Scientist: The target is a bacterial polyketide cyclase: MHQVNRIIDAPAAAVWRVLIDTREWPLWGPSVRAVESPSPLIGPGLRGRIQTPVGLWLPFEITRWEPEHAWAWRIAGLDATGHRVAALDPGRCCVTFDIPRWAPFYRLVCDVALRRIEDRARP

The starting binder is a nanobody: QVQLVESGGGMVQPGGSLRLSCAASGFTISKYYMSWVRRAPGKGPEWVSTIDPEGGVIDYADSVKGRFTISRDNAKNTLYLQMNSLKPEDTALYYCAKGELDNYLLKIYWGQGTQVTVSS

Structure prediction before any mutation:
């Protein structure tokens, strides 16, 4: 896996809430246009559907869950991104996205996402 | 109009060095993420390295860390890969690649590749 990270000037807990709230996903995730989910907040084994920017609906499943620290998913049966949050101090954290090595340019999407997550997590 | 032309490949003995070049036209390389990707015989594409806009190095594949260096010359609009301590496993067709978002859709441009062969 390749790693893309950003130090974000927001508490880890605030960033975590943005990451796990499916209602926020279209606001920071360039690959997510809409979400269909049985719960607004994700959790272990949760399954739903995301809509891609071209309108295609794909199933997703949460495959890794470490509360307050990390989650990862599969989309249409393929291992997708991993997401990790580590506190640096009470007001800052490091957010890391793990992307498959076979998709090196997906870092462009991740860089946009990380900047948007910072904007969403700030007061 | 985007064109990427790789050069500098060739045959070299193990332990040798080569510098690959990728001459870019139709865009300004300093505004985009640029990568080197290689394809060994009988294998799929393997990412080698990426450089961010403004010239910071983002990452290298573990197999090449400490041996390969990605760089660019903005005045010449050219991307480079310095390859040192070459191994037979580095034998591959090396491609220069440009990535961009177009309405949040990922679009990738490729060159034709330059062959690197490492053998006794």
């Amino acid at each position: 896996m390749h790693q893309v990270n950003r130090i974000i000037d927001a508490p880890a807990a605030a960033v975590w809430r943005v990451l796990i709230d499916t209602r926020e996903w279209p606001l920071w995730g360039p690959s997510v246009r809409a979400v269909e989910s049985p719960s607004p907040l994700i959790g272990p084994g949760l399954r739903g559907r995301i809509q891609t920017p071209v309108g295609l609906w794909l199933p997703f499943e949460i495959t890794r869950w470490e509360p307050e620290h990390a989650w990862a998913w599969r989309i249409a049966g393929l291992d997708a991104t991993g997401h990790r949050v580590a506190a640096l101090d009470p007001g800052r954290c490091c957010v890391t996205f793990d992307i498959p090595r076979w998709a090196p340019f997906y870092r462009l999407v991740c860089d946009v996402a990380l900047r948007r997550i910072e904007d969403r997590a700030r007061p | 109009q985007v064109q990427l032309v790789e050069s500098g490949g060739g045959m070299v003995q193990p332990g040798g060095s080569l510098r690959l070049s990728c001459a870019a036209s139709g865009f300004t390389i300093s505004k985009y993420y640029m990568s080197w990707v290689r394809r060994a015989p009988g294998k799929g594409p393997e990412w080698v390295s990426t450089i961010d806009p403004e010239g910071g190095v983002i990452d290298y594949a573990d197999s090449v860390k400490g041996r390969f260096t990605i760089s660019r010359d903005n005045a010449k609009n050219t991307l480079y890969l310095q390859m040192n301590s070459l191994k037979p496993e580095d034998t591959a067709l090396y491609y220069c690649a440009k990535g961009e978002l177009d309405n949040y859709l990922l679009k990738i441009y490729w060159g034709q590749g330059t062959q690197v062969t490492v053998s006794s």

How does it sit on the target?

Colleague: It has no reliably predicted placement, so we can't assign it contacts. All structures and binding changes here are computed from modelled interfaces, not measured. Residues are numbered sequentially along each chain, not by an antibody scheme. Each round is compared with the template, the best design so far.

Scientist: What comes of glutamate in place of Gly99 and valine in place of Leu106, in the binder's CDR3 loop?

Colleague: That pair is expected to hurt binding. It adds a charge and shortens a hydrophobic side chain, but without a settled pose, no contact explains the loss.

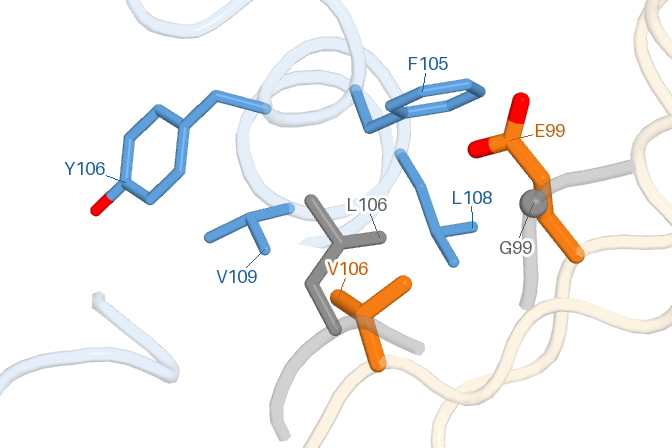
Valine in place of Leu106 and glutamate in place of Gly99, with old side chains gray, new ones orange, and target Phe105, Tyr106, Leu108 and Val109 blue. In every panel, a dashed line is a polar contact in that particular model; the text follows the consensus of the predictions, so the two can differ.

Scientist: And leucine in place of Ile58 in CDR2, with phenylalanine in place of Tyr104 in CDR3?

Colleague: Predicted binding stays about level. These conservative mutations move a branch and remove a hydroxyl. The placement remains uncertain, and neither is kept.

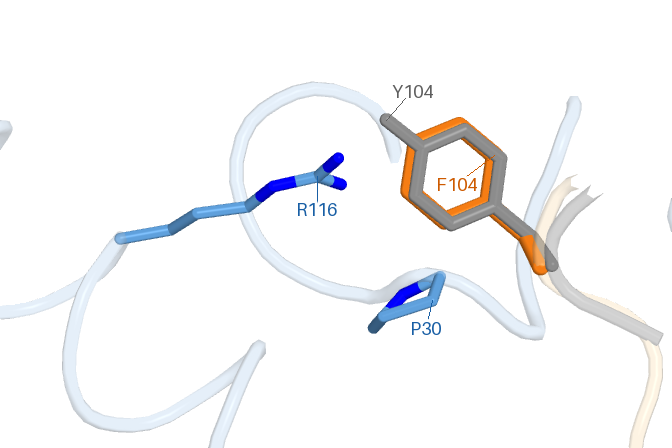
Phenylalanine in place of Tyr104, with target Pro30 and Arg116.

Scientist: What about threonine in place of Ile58 and glycine in place of Tyr104?

Colleague: Together they are expected to hurt. Position 58 becomes more polar and CDR3 loses a ring, though there is no dependable interface in which to trace the cause.

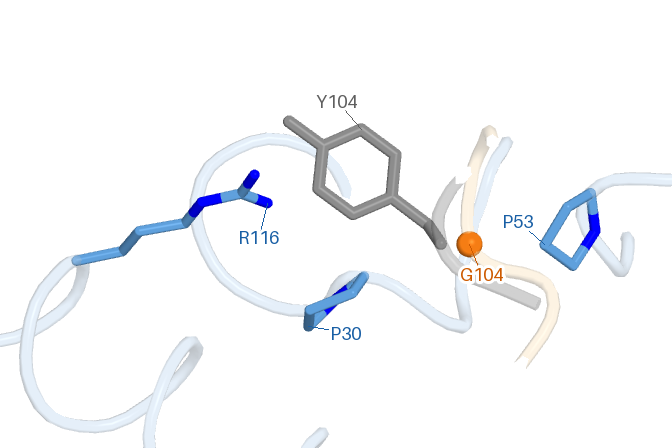
Glycine in place of Tyr104, with target Pro30, Pro53 and Arg116.

Scientist: Glutamine in place of Tyr104, plus isoleucine in place of Leu106?

Colleague: Little change is expected, so the template stays. Glutamine can hydrogen-bond as tyrosine can, and isoleucine is as nonpolar as leucine. The pose is still unresolved.

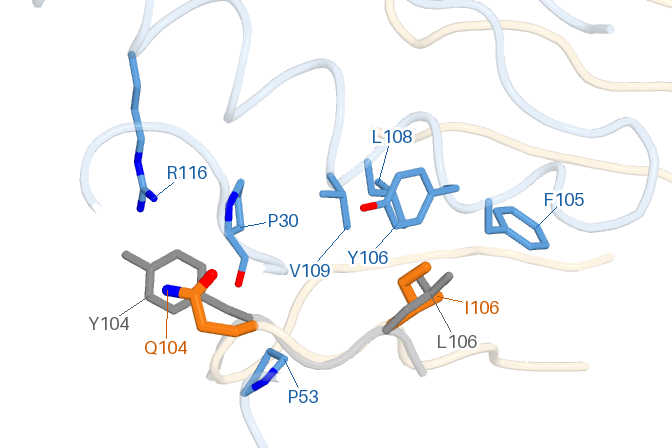
Isoleucine in place of Leu106 and glutamine in place of Tyr104, with target Pro30, Pro53, Phe105 and Val109.

Scientist: How do methionine in place of Leu105 and phenylalanine in place of Leu106 fare?

Colleague: They are expected to hurt. CDR3 stays hydrophobic, with one more flexible side chain and one bulkier, but no trustworthy contacts show why that is worse.

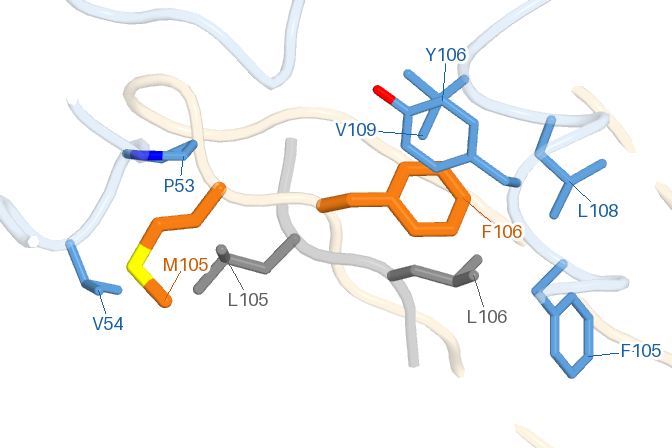
Phenylalanine in place of Leu106 and methionine in place of Leu105, with target Pro53, Val54, Phe105 and Val109.

Scientist: Suppose we have asparagine in place of Tyr33 in CDR1 and tyrosine in place of Ile108 in CDR3.

Colleague: This round is expected to hurt too. One loop loses an aromatic ring and another gains one. With the binder still unplaced, I can't single out either.

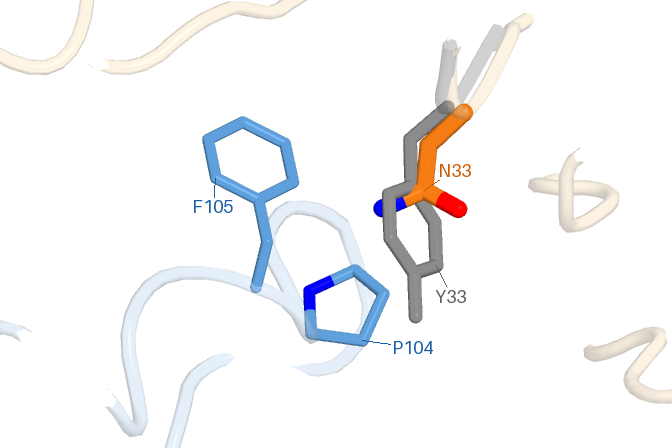
Asparagine in place of Tyr33, with the old binder laid onto the new pose and target Pro104 and Phe105 shown.

Scientist: And isoleucine in place of Thr50 in CDR2, with asparagine in place of Leu106?

Colleague: The prediction is that they hurt, leaving the starting design as the template. CDR2 loses a hydroxyl and CDR3 gains a polar amide, again without a clear pose to interpret.

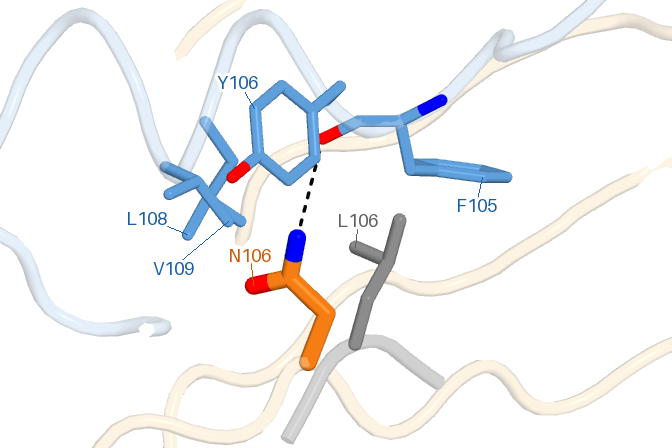
Asparagine in place of Leu106, with target Phe105, Tyr106, Leu108 and Val109.

Scientist: What about glutamate in place of Gly99, glycine in place of Tyr104 and valine in place of Leu106?

Colleague: That combination is expected to help, and it becomes the template. The binder now has a defined pose. Its Glu99 rests against target Phe105, perhaps through the nonpolar stem of the side chain. Gly104 grazes target Pro30, Ser31 and Pro53, while Val106 brushes target Phe105 and Val109.

Each mutation has appeared in a losing pair, so context matters. Only Gly104 separates this design from the first round's. Shedding the ring or freeing the backbone may let this version of the loop settle.

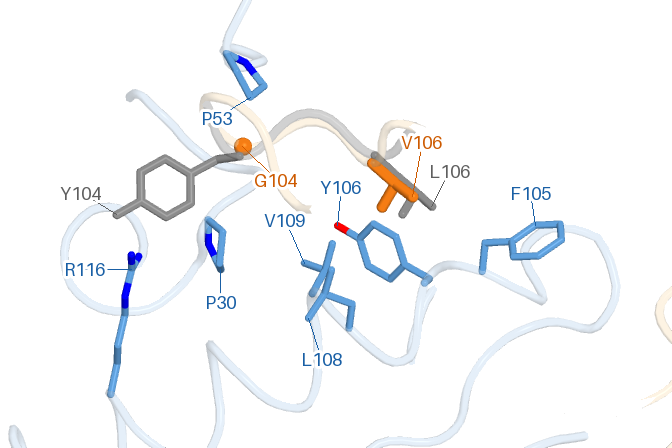
Glycine in place of Tyr104 and valine in place of Leu106, with target Pro30, Pro53, Phe105 and Val109.

Scientist: From there, what do tyrosine in place of Glu99 and arginine in place of Gly104 do?

Colleague: They are expected to hurt badly. The pose that put Glu99 against target Phe105 and Gly104 beside the target's prolines gives way to an uncertain one. Both replacements are larger, so crowding at either site is plausible.

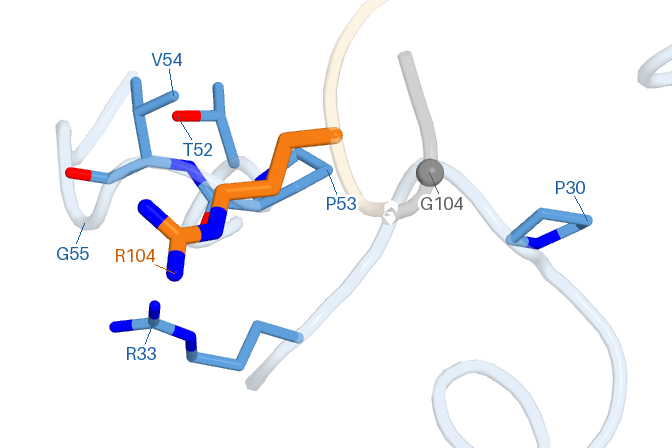
Arginine in place of Gly104, laid onto the template's pose, with target Pro30, Arg33, Pro53 and Val54.

Scientist: Glycine in place of Tyr33, with threonine in place of Gly104?

Colleague: Those are also expected to hurt a great deal. In the template, Tyr33 lies against target Arg107, Leu108 and Asp111, and hydrogen-bonds to that aspartate. Glycine offers neither ring nor hydroxyl, and threonine adds a branch beside the target's loops. Either could explain why the placement becomes unreliable.

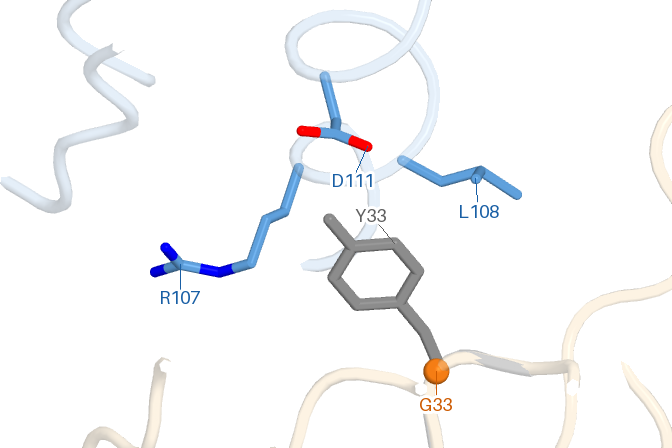
Glycine in place of Tyr33, laid onto the template's pose, with target Arg107, Leu108 and Asp111.

Scientist: How about valine in place of Ile29 in CDR1 and leucine in place of Val106?

Colleague: Binding is expected to be much the same, and neither is carried forward. Position 29 has no consistent target contact either way. Leu106 packs against target Phe105, which valine only brushed, but the binder's framework Trp47 loses its contact with that ring. Those effects may cancel, and valine seems not to be essential at 106.

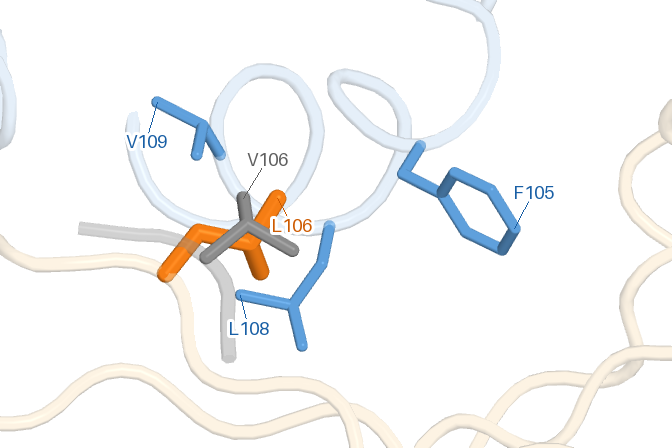
Leucine in place of Val106, with target Phe105, Leu108 and Val109.

Scientist: And arginine in place of Tyr33, with proline in place of Gly104?

Colleague: This is expected to hurt severely, and no convincing pose remains. Arginine could in principle pair with target Asp111, but it gives up tyrosine's ring packing and brings positive charge near target Arg107. Proline restricts a backbone that glycine left flexible. The two possible costs can't be separated.

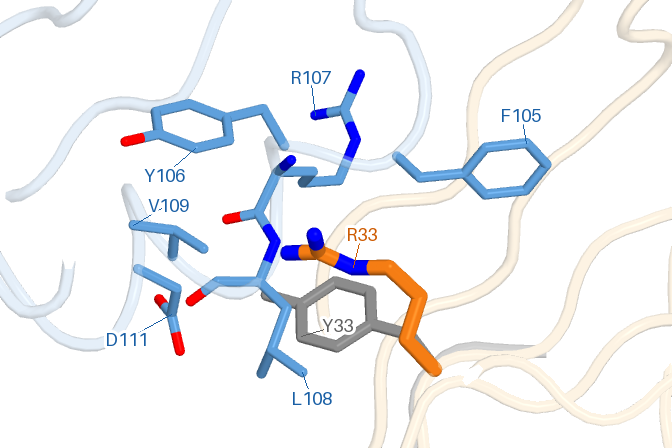
Arginine in place of Tyr33, laid onto the template's pose, with target Arg107, Leu108 and Asp111.

Scientist: What follows from isoleucine in place of Leu105 and leucine in place of Ile108?

Colleague: They are expected to help greatly, and both enter the template. Binder residue 105 still meets target Pro53, and binder residue 108 still meets target Phe105, while the binder's Trp110 loses its contact with that ring. Those contacts don't account for so large a gain. Shifting the branch points may improve the fit at unchanged size, but neither mutation can be credited alone.

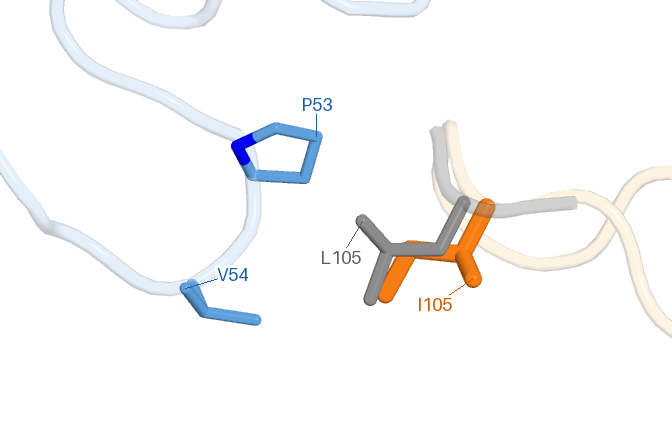
Isoleucine in place of Leu105, with target Pro53 and Val54.

Scientist: What if the binder has aspartate in place of Tyr33, aspartate in place of Glu99 and valine in place of Leu108?

Colleague: The trio is expected to hurt sharply, and the pose becomes uncertain. Tyr33 had covered target Arg107, Leu108 and Asp111, while the other two leaned on target Phe105. All three replacements are shorter and may fail to reach, and Asp33 might also repel target Asp111.

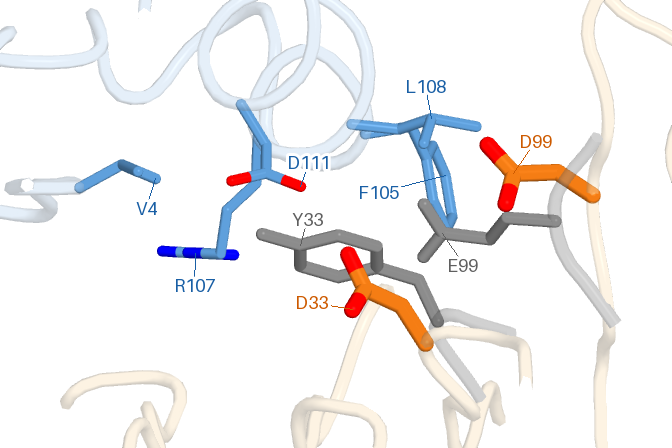
Aspartates in place of Tyr33 and Glu99, laid onto the template's pose, with target Phe105, Arg107, Leu108 and Asp111.

Scientist: In the binder's CDR2, what about serine in place of Asp52 and alanine in place of Pro53?

Colleague: These are expected to help, and the template takes both. Neither position steadily touches the target before or after, but binder Trp47 gains a contact with target Arg107. The effect may be indirect, with the loss of a charge or a rigid proline letting nearby residues adjust.

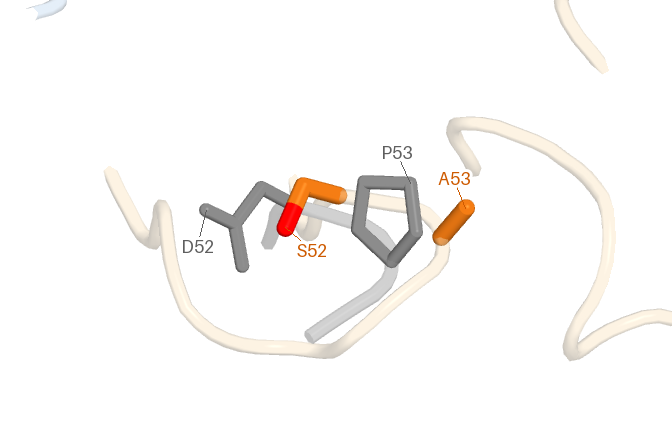
Serine in place of Asp52 and alanine in place of Pro53 on the binder, with no target residue close enough to draw.

Scientist: And aspartate in place of Glu54 in CDR2, with histidine in place of Gly104?

Colleague: That is expected to hurt substantially, so the template stands. Binder position 54 makes no lasting contact in either form. Where glycine only grazed the surface, His104 presses against target Pro30 and Pro53 and hydrogen-bonds to the backbone of Pro30. However, binder Ile105 loses target Pro53. Histidine may displace its neighbor at a cost the new bond can't repay, though Asp54 could contribute.

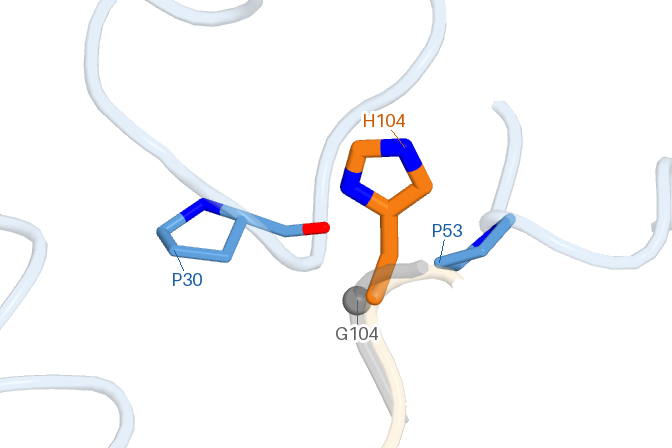
Histidine in place of Gly104, with target Pro30 and Pro53.

Scientist: Which design comes out best overall?

Colleague: The one carrying Ser52, Ala53, Glu99, Gly104, Ile105, Val106 and Leu108: QVQLVESGGGMVQPGGSLRLSCAASGFTISKYYMSWVRRAPGKGPEWVSTISAEGGVIDYADSVKGRFTISRDNAKNTLYLQMNSLKPEDTALYYCAKEELDNGIVKLYWGQGTQVTVSS

It is predicted to bind far better than the start, with a confidently modelled interface.

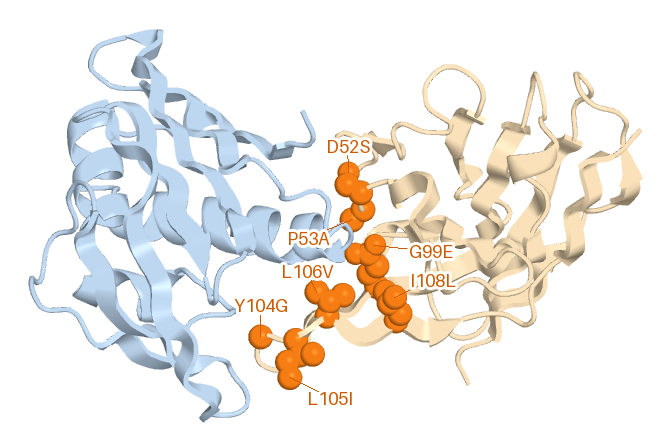
The final complex, with the target pale blue, the binder pale orange and side chains that differ from the start as orange spheres.

Scientist: So what does this target want from a binder?

Colleague: The predictions favor mostly nonpolar packing around target Phe105, supplied by the binder's framework Val37 and Trp47 and its CDR3 Glu99 and Leu108. Aliphatic side chains extend that surface, with binder Leu101 against target Pro30, Leu108 and Val112, and binder Ile105 against target Pro53.

The polar sites call for matching partners. Binder Tyr33 provides a ring for the target helix and a hydrogen bond to its Asp111. Binder Asp59 forms a salt bridge with target Arg107 and a hydrogen bond with target His2, although no round tests it.

On the binder, the predictions also favor glycine at 104 alongside Glu99, and serine and alanine together at 52 and 53. They disfavor combinations that replace Tyr33, resize Glu99 or add bulk at 104 once the loop is seated. Since these mutations come in groups, each preference is safest in the context where it appears.